# Side-chain replacements in a nanobody designed against ribosomal protein L7Ae

Target, the 50S ribosomal protein L7Ae from Acidaminococcus: MKTDEQLYFALGLAQKAGKTASGDMAVSEALKKGMGCYAVLAEDAAPRTVEKVVALCKETHVPFTKRLTAARLGQALGKAPRAAVVLLDKNFMKMMI

Starting nanobody (VHH): QVQLVESGGGLVQAGDSLRLSCAASGRTSIIHLMAWFRQAPGKEREFVAAIILKPEFTYYADSVRGRFTISKDNAKNTVNLRMNSLKSEDTAIYYCAAMEDHDLDDLEKEEFFDYWGQGTQVTVSS

In silico complex, binder last:
């Protein structure tokens, strides 16, 4: 597994490439449309939020990890704290796993 | 419910290549990830490589990265491990394993794999 610092950097690159979805509606929409290839859930996300996103990942066959705080995920994307981020391009998974 | 059968093990010389195969049967549609583990004499079983079946993605232990290749053959419902540049340290029983879970934080942890083969011996002589 890559380090949390490598994950943070790779998320920033994916965001610059326009290959992320974050925020409740955007995450759900990306997964349901079959656009997601990998999901990063914040380690400190509320249990109900984690349960919802994990269920959706399982239904749509998207692998996931629980790493970084919501504050750090948001910071990597240049946004407010994020409970989850979905990657839209498999090439960025290689930088994160 | 899922059966895994390894094949392709044997005795080879250091520097040789070997190809292991893992045939899956039964309720294979519930499998999300397949992996190879190995156990050398007197050591704990250790992770070698994994393949996420959808989306297809491969992951390797540092000790084998660049030498081993994991792949799937959808037509035969098999996962293969191509082992190049074999070393005496690669001598072990190699186990195929499968996991239903999608949480990649568990992919190197043998306790989260639901199904296991019986193993195939690989012996690398110098």
């Amino acid at each position: 597994m890559k380090t949390d610092e490598q994950l943070y950097f790779a998320l920033g690159l994916a965001q610059k490439a326009g290959k992320t979805a974050s925020g409740d509606m955007a995450v759900s929409e990306a997964l349901k449309k079959g656009m997601g290839c990998y999901a990063v859930l914040a380690e400190d996300a509320a249990p109900r939020t984690v349960e919802k996103v994990v269920a959706l990942c399982k239904e749509t066959h998207v692998p996931f990890t629980k790493r970084l705080t919501a504050a750090r995920l948001g910071q990597a994307l240049g946004k407010a704290p994020r409970a989850a981020v979905v990657l839209l391009d498999k090439n960025f998974m290689k930088m994160m796993i | 419910q899922v059966q895994l059968v390894e094949s392709g093990g044997g005795l080879v010389q250091a520097g040789d290549s070997l190809r292991l195969s893992c045939a899956a049967s039964g309720r294979t549609s519930i499998i999300h990830l397949m992996a190879w583990f190995r156990q050398a004499p007197g050591k704990e079983r250790e992770f070698v490589a994994a393949i996420i079946l959808k989306p297809e993605f491969t992951y390797y232990a540092d000790s084998v990265r660049g030498r081993f290749t994991i792949s799937k053959d959808n037509a035969k419902n098999t996962v293969n491990l191509r082992m190049n540049s074999l070393k005496s340290e690669d001598t072990a029983i190699y186990y195929c394993a499968a996991m239903e879970d999608h949480d990649l934080d568990d992919l190197e942890k043998e306790e989260f794999f639901d199904y296991w083969g019986q193993g195939t011996q690989v012996t690398v002589s110098s």

The target site includes strand residues Cys37, Tyr38 and Phe64 to Arg67; loop residues Met1, His61 to Pro63 and Ile97; and helix residues Cys57, Lys58, Lys90, Met93 and Lys94. Numbering is sequential along each chain, with no antibody scheme applied.

None of these binders has been made or assayed; all structures and binding effects are predictions. Each trial modifies, and is compared with, the best design so far, called the reference.

## Trial 1: p.His32Phe and p.Leu104Val

Binder His32 in CDR1 becomes phenylalanine, and Leu104 in CDR3 becomes the shorter valine. Their original contacts are unknown because the starting design has no reliable placement on the target. The pair leaves the nanobody a weaker predicted binder. The variant cannot be placed reliably either, so contacts offer no explanation.

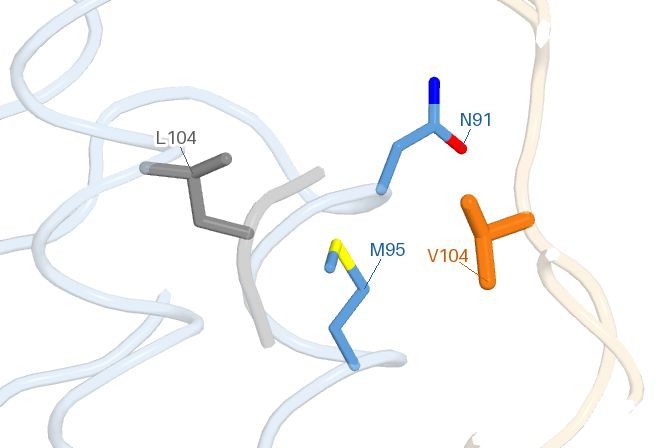
Binder p.Leu104Val near target Asn91 and Met95, with the old binder overlaid on the new pose, the old side chain gray, the new one orange and target residues blue. These views use one predicted model apiece and draw its polar contacts as dashes; the text follows the consensus of the predictions, so the two can differ.

## Trial 2: p.Tyr59Gly and p.Leu104Tyr

Binder Tyr59 in CDR2 loses its side chain, while Leu104 becomes aromatic. By the model's reckoning, this variant binds more weakly than the reference. Its position on the target remains uncertain.

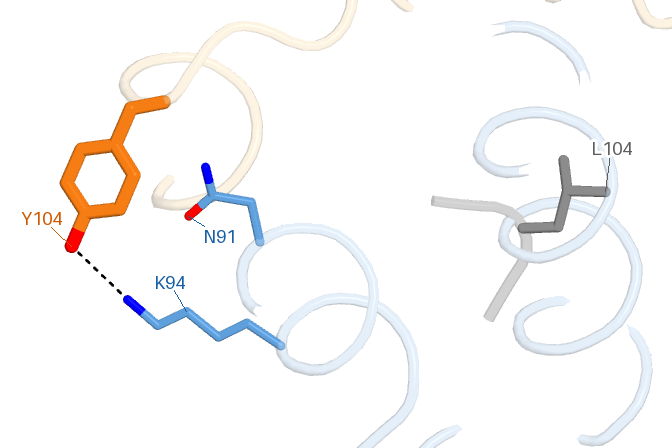
Binder p.Leu104Tyr near target Asn91 and Lys94, with the old binder overlaid on the new pose.

## Trial 3: p.Phe57Tyr and p.Leu104Val

Binder Phe57 in CDR2 gains a hydroxyl, and Leu104 becomes valine. Put simply, the binder is expected to hold the target less tightly. No dependable pose emerges to show why.

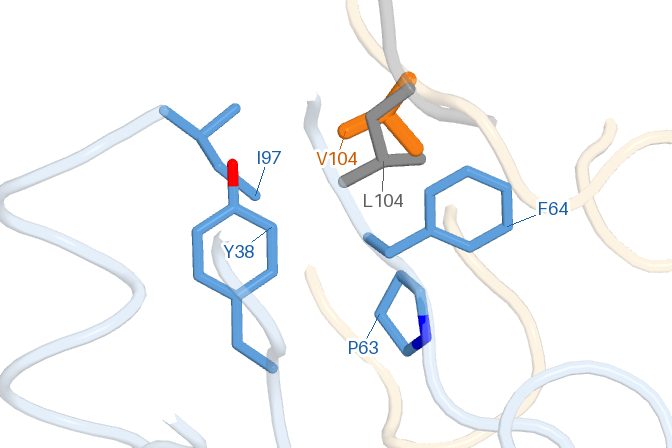
Binder p.Leu104Val with target Tyr38, Pro63, Phe64 and Ile97.

## Trial 4: p.Tyr59Pro

Binder Tyr59 alone changes, to proline. The replacement reduces predicted affinity. Contacts remain unresolved, although loss of the phenol side chain may matter.

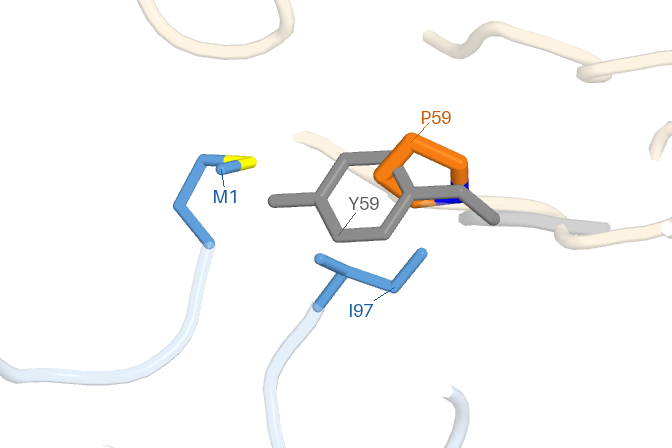
Binder p.Tyr59Pro with target Met1 and Ile97.

## Trial 5: p.Tyr59Arg

Binder Tyr59 becomes a flexible, positively charged arginine. The prediction marks this as probably a worse binder. Placement is again uncertain, but losses with two such different residues suggest that tyrosine itself is useful.

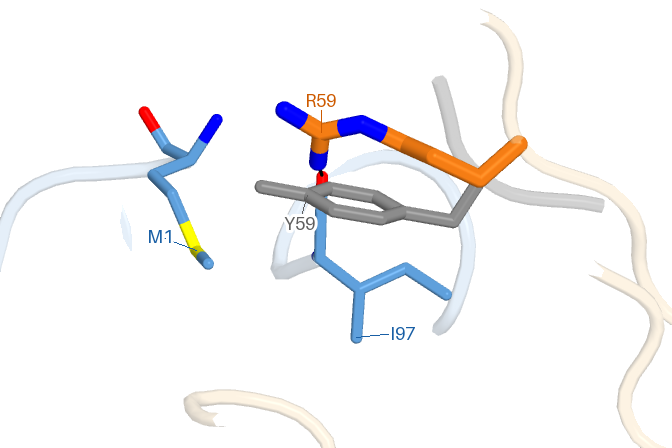
Binder p.Tyr59Arg with target Met1 and Ile97.

## Trial 6: p.Leu104Ile

Binder Leu104 becomes its isomer isoleucine, which branches nearer the backbone. This leaves the nanobody a weaker binder in the model, with no trustworthy contacts to account for the difference.

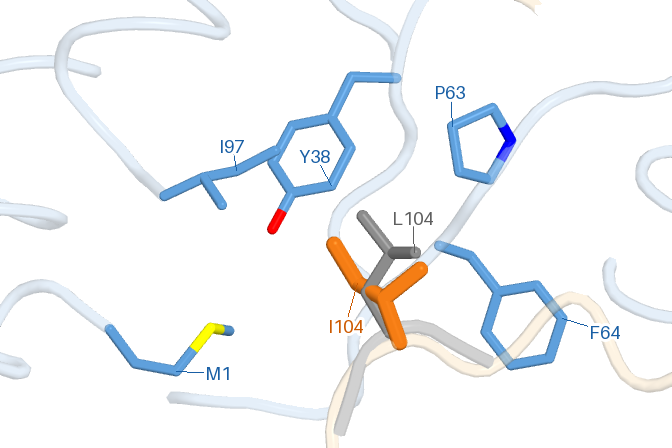
Binder p.Leu104Ile with target Tyr38, Pro63, Phe64 and Ile97.

## Trial 7: p.Pro55Tyr and p.Asp105Tyr

Tyrosines replace binder Pro55 in CDR2 and Asp105 in CDR3. The model rates the variant a weaker binder than the reference. Its pose is unresolved, and the starting design remains the reference.

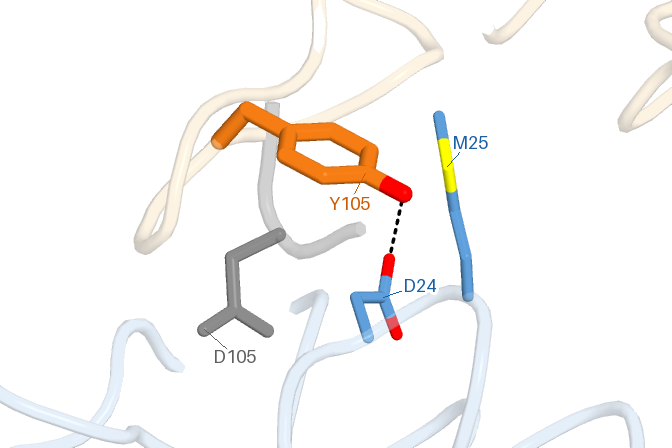
Binder p.Asp105Tyr near target Asp24 and Met25, with the old binder overlaid on the new pose.

## Trial 8: p.Lys54His and p.Leu107Met

Binder Lys54 in CDR2 becomes histidine and Leu107 in CDR3 becomes methionine; neither original residue has assignable contacts. In short, the pair makes the binder stick far more tightly in the prediction, and both replacements are carried forward.

The nanobody now has a well-defined pose, in which His54 grazes target His61 and Pro63, and Met107 grazes target Met1 and Ile97. Such light contacts do not explain so large a gain. Removing a positive charge may help at this lysine-rich site, but neither replacement is tested alone.

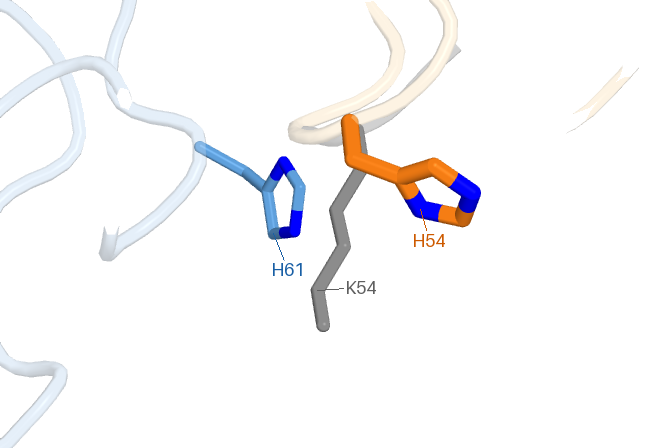
Binder p.Lys54His with target His61.

## Trial 9: p.Asp105Gly

Glycine replaces binder Asp105, which rests against target Thr65 and hydrogen-bonds to it and to the Lys66 backbone. The replacement sharply reduces computed affinity, and the defined pose is lost. Glycine has no side chain to accept hydrogen bonds and may also loosen CDR3.

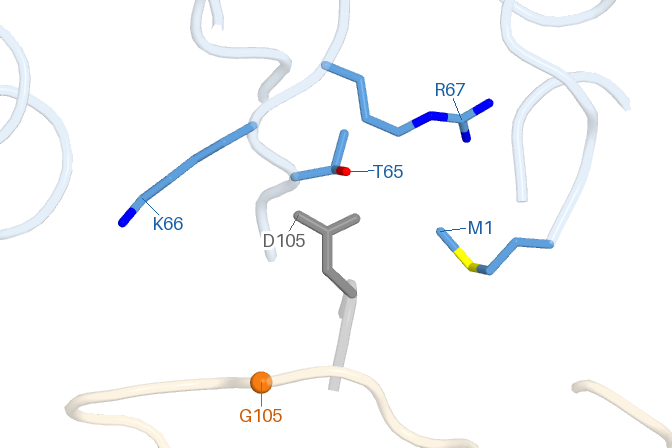
Binder p.Asp105Gly near target Thr65, Lys66 and Arg67, with the variant overlaid on the earlier design's pose.

## Trial 10: p.Ile52Val and p.Asp103Leu

Binder Ile52 in CDR2, which brushes target Pro63, becomes valine. Binder Asp103 in CDR3, which lies against target Phe64, becomes leucine. The computed verdict is probably a much worse binder. No reliable pose remains, so a hydrophobic residue beside the target's phenyl ring is no assurance of a gain, although either replacement could be responsible.

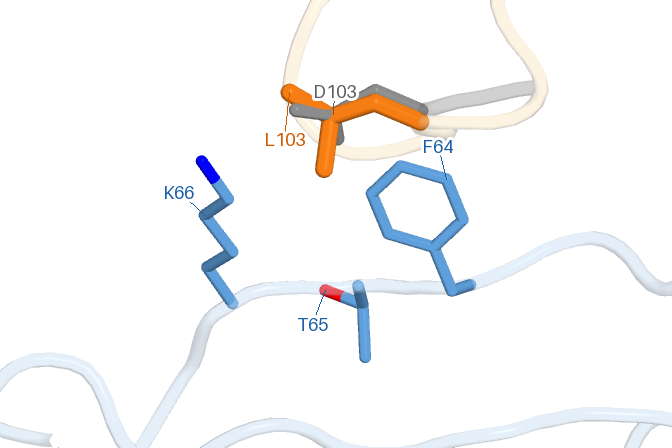
Binder p.Asp103Leu with target Phe64, Thr65 and Lys66.

## Trial 11: p.His54Arg and p.Asp103Leu

Arginine replaces binder His54, in light contact with target His61 and Pro63, while leucine replaces binder Asp103 beside target Phe64. The pair leaves the nanobody a far weaker predicted binder, without a settled pose. Restoring positive charge at binder position 54 and removing the aspartate are both plausible causes.

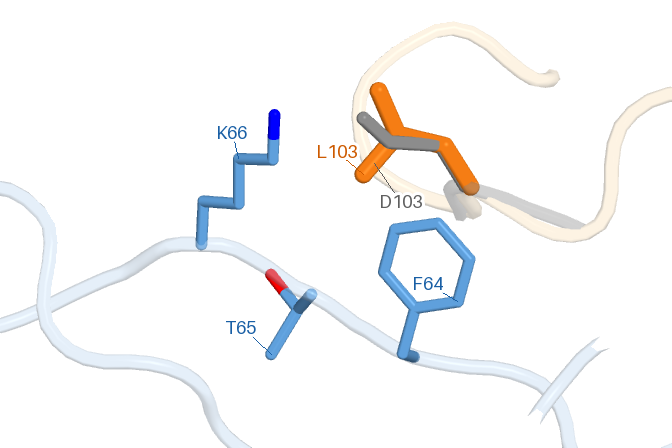
Binder p.Asp103Leu with target Phe64, Thr65 and Lys66.

## Trial 12: p.Tyr59Phe and p.Asp103Glu

Phenylalanine replaces binder Tyr59, which lies against target Met1 and Ile97 and hydrogen-bonds to the Met1 backbone. Binder Asp103, against target Phe64, lengthens to glutamate. As modelled, the variant binds far more weakly than the reference.

The pose becomes uncertain even though ring and charge are preserved. This suggests that the tyrosine hydroxyl, the short reach of aspartate, or both are important.

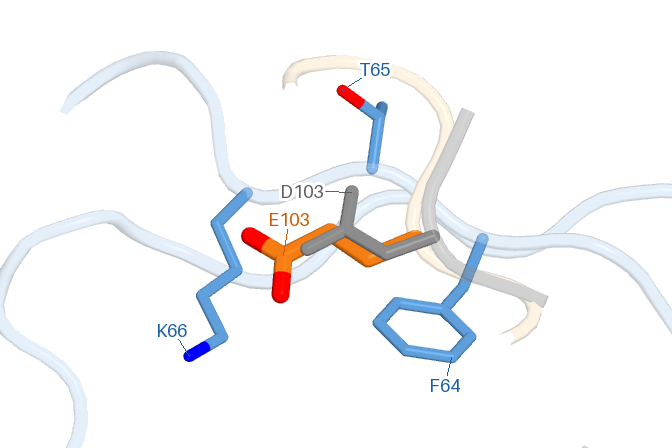
Binder p.Asp103Glu with target Phe64, Thr65 and Lys66.

## Trial 13: p.His32Phe and p.Glu110Lys

Binder His32, which just reaches target His61, becomes phenylalanine. Binder Glu110 in CDR3, with no persistent target contact, becomes lysine. Put simply, the binder is predicted to stick less tightly.

Binder Phe32 settles against target Pro63, while binder Pro55 loses its packing with target Pro63 and Met93. The new ring may displace CDR2, although the charge reversal could also be unfavorable near a basic site.

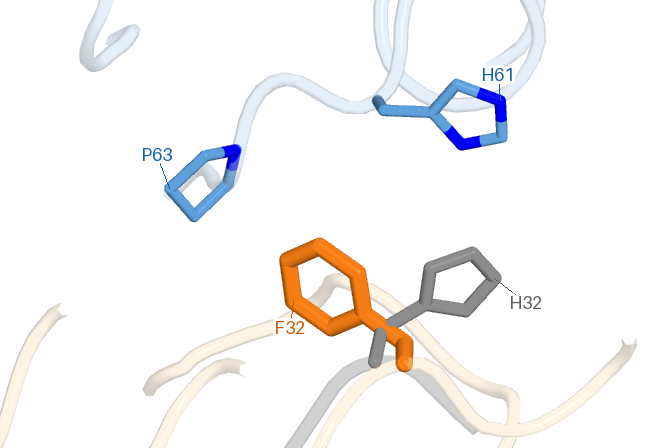
Binder p.His32Phe with target His61 and Pro63.

## Trial 14: p.Tyr59Lys and p.Asp105Val

Lysine replaces binder Tyr59, the partner of target Met1 and Ile97, and valine replaces binder Asp105, the partner of target Thr65 and Lys66. The replacements greatly reduce predicted affinity, and the binder can no longer be placed reliably. Lysine lacks the flat packing surface of tyrosine, and valine cannot reproduce the aspartate's hydrogen bonds; either may contribute.

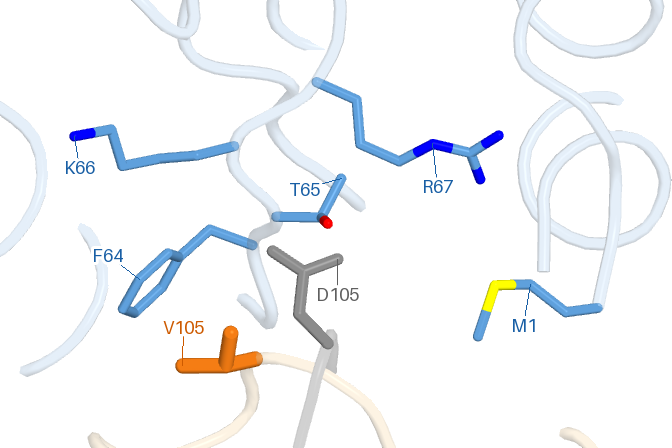
Binder p.Asp105Val with target Met1 and Phe64 to Arg67.

## Trial 15: p.Tyr59Leu and p.Asp105Gly

The same binder residues, hydrogen-bonded to target Met1, Thr65 and Lys66, become leucine and glycine. The prediction marks this as probably a far worse binder, and its pose is undefined. Since p.Asp105Gly alone causes a large loss, the effect of leucine cannot be judged.

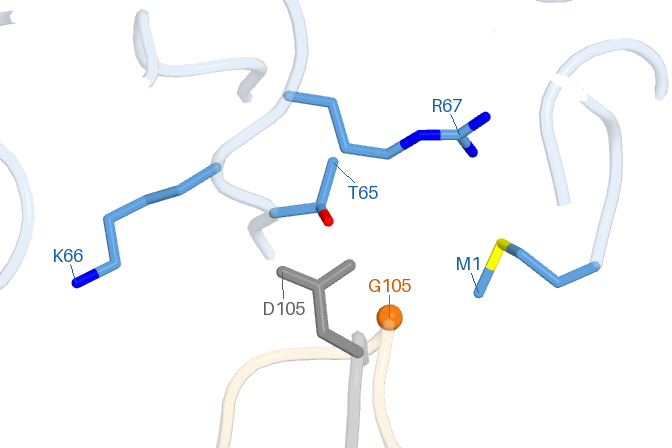
Binder p.Asp105Gly with target Met1, Thr65, Lys66 and Arg67.

## Trial 16: p.Pro55Gln

Glutamine replaces binder Pro55, which sits against target Cys37, Pro63 and Met93. This leaves the nanobody a far stronger predicted binder, and the variant becomes the reference.

Gln55 keeps those contacts, reaches target Lys90 and hydrogen-bonds to the backbone of target His61. Binder Ile52 and His54 now pack against target Pro63 and His61, respectively. Glutamine probably suits this spot because its methylene groups preserve nonpolar contact while its amide can engage the target backbone.

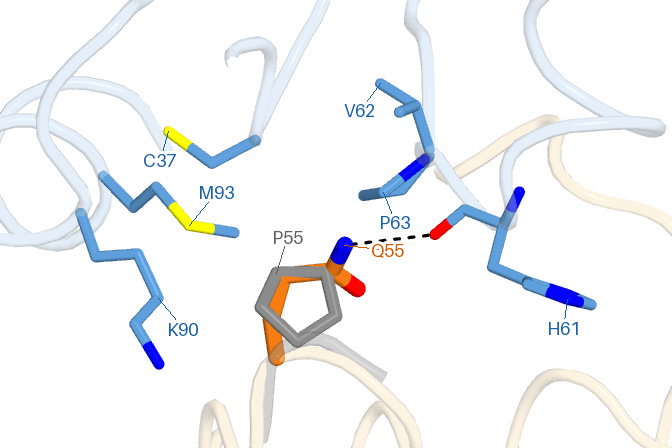
Binder p.Pro55Gln with target Cys37, His61, Pro63, Lys90 and Met93.

## Trial 17: p.Glu108Pro

Proline replaces binder Glu108, a CDR3 residue that only skims target Met1. By the model's reckoning, the variant binds far more weakly than the reference, and it has no dependable pose. That marginal contact hardly explains the loss; proline may distort the loop, or the negative charge may matter.

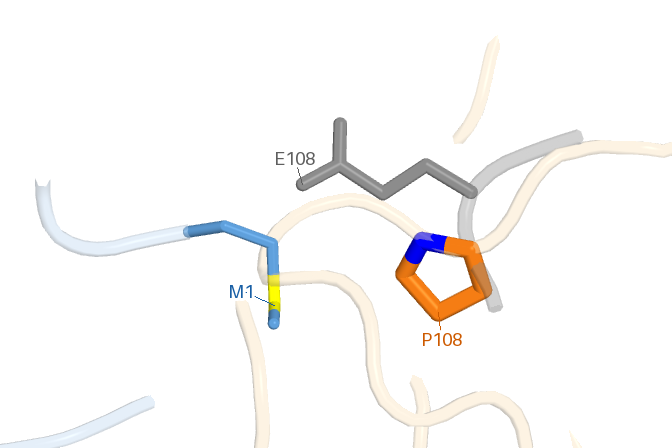
Binder p.Glu108Pro near target Met1, with the variant overlaid on the earlier design's pose.

## Trial 18: p.Met34Thr and p.Leu104Val

Binder Met34 in CDR1, which has no lasting target contact, becomes threonine. Valine replaces binder Leu104, which contacts target Tyr38, Pro63 and Ile97 and shares a backbone-to-backbone hydrogen bond with target Phe64. In short, the binder is expected to stick more tightly, and both replacements are kept.

Thr34 likewise makes no lasting contact. Val104 retains the Phe64 bond but packs only against target Tyr38. Binder Thr58 gains a backbone hydrogen bond to target Lys94, while binder Asp105 loses its packing with target Thr65 and its bond to Lys66. A small shift in seating may underlie the gain. Because valine also appears in trials 1 and 3, with other partners and an earlier reference, neither replacement can take the credit alone.

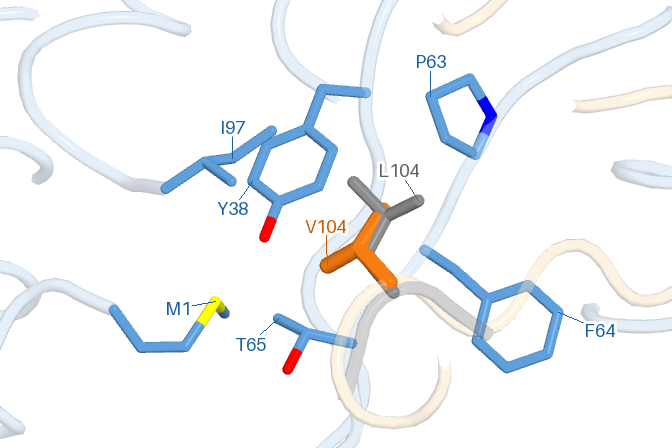
Binder p.Leu104Val with target Tyr38, Pro63, Phe64 and Ile97.

## Final design: p.Met34Thr, p.Lys54His, p.Pro55Gln, p.Leu104Val and p.Leu107Met

The trial 18 variant is the best overall, with a confidently modelled interface and far stronger predicted binding than the starting design.

Final sequence: QVQLVESGGGLVQAGDSLRLSCAASGRTSIIHLTAWFRQAPGKEREFVAAIILHQEFTYYADSVRGRFTISKDNAKNTVNLRMNSLKSEDTAIYYCAAMEDHDVDDMEKEEFFDYWGQGTQVTVSS

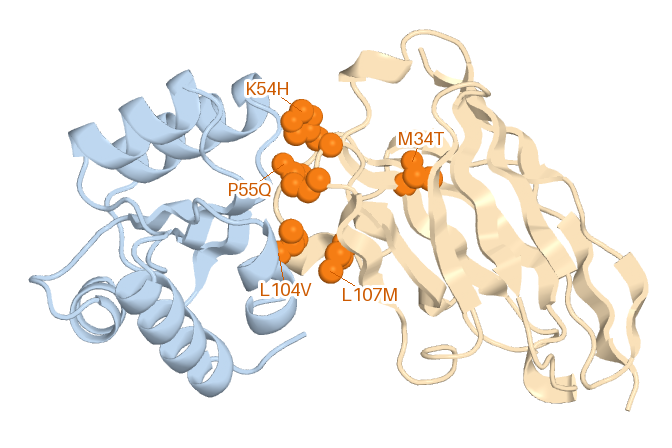
The whole final complex, with the target pale blue, the binder pale orange and side chains that differ from the start as orange spheres.

## What the target wants from a binder

In CDR2, the predictions favor nonpolar packing combined with hydrogen bonds to the target backbone. Glutamine at binder position 55, the only gain traced to a single replacement, bonds to target His61 and packs against Pro63, Lys90 and Met93. Binder Ile52 and the CDR1 residue His32 also cover target Pro63, and binder His54 meets target His61. Aromatic residues suit the adjoining surface: binder Phe57 lies on target Met93, Lys94 and Ile97, while binder Tyr59 offers its ring to target Met1 and Ile97 and a hydrogen bond to the Met1 backbone.

In CDR3, the predictions favor backbone pairing of binder His102 and Val104 with target Phe64. A compact hydrophobic side chain at binder position 104 meets target Tyr38, flanked by short acidic ones: Asp103 against target Phe64 and Asp105 hydrogen-bonded to target Thr65.

The predictions argue against glycine at binder position 105, proline at 108 and replacement of Tyr59. Variants that replace Asp103, put phenylalanine at position 32 or introduce lysine or arginine also fare worse, although most of that evidence comes from paired replacements.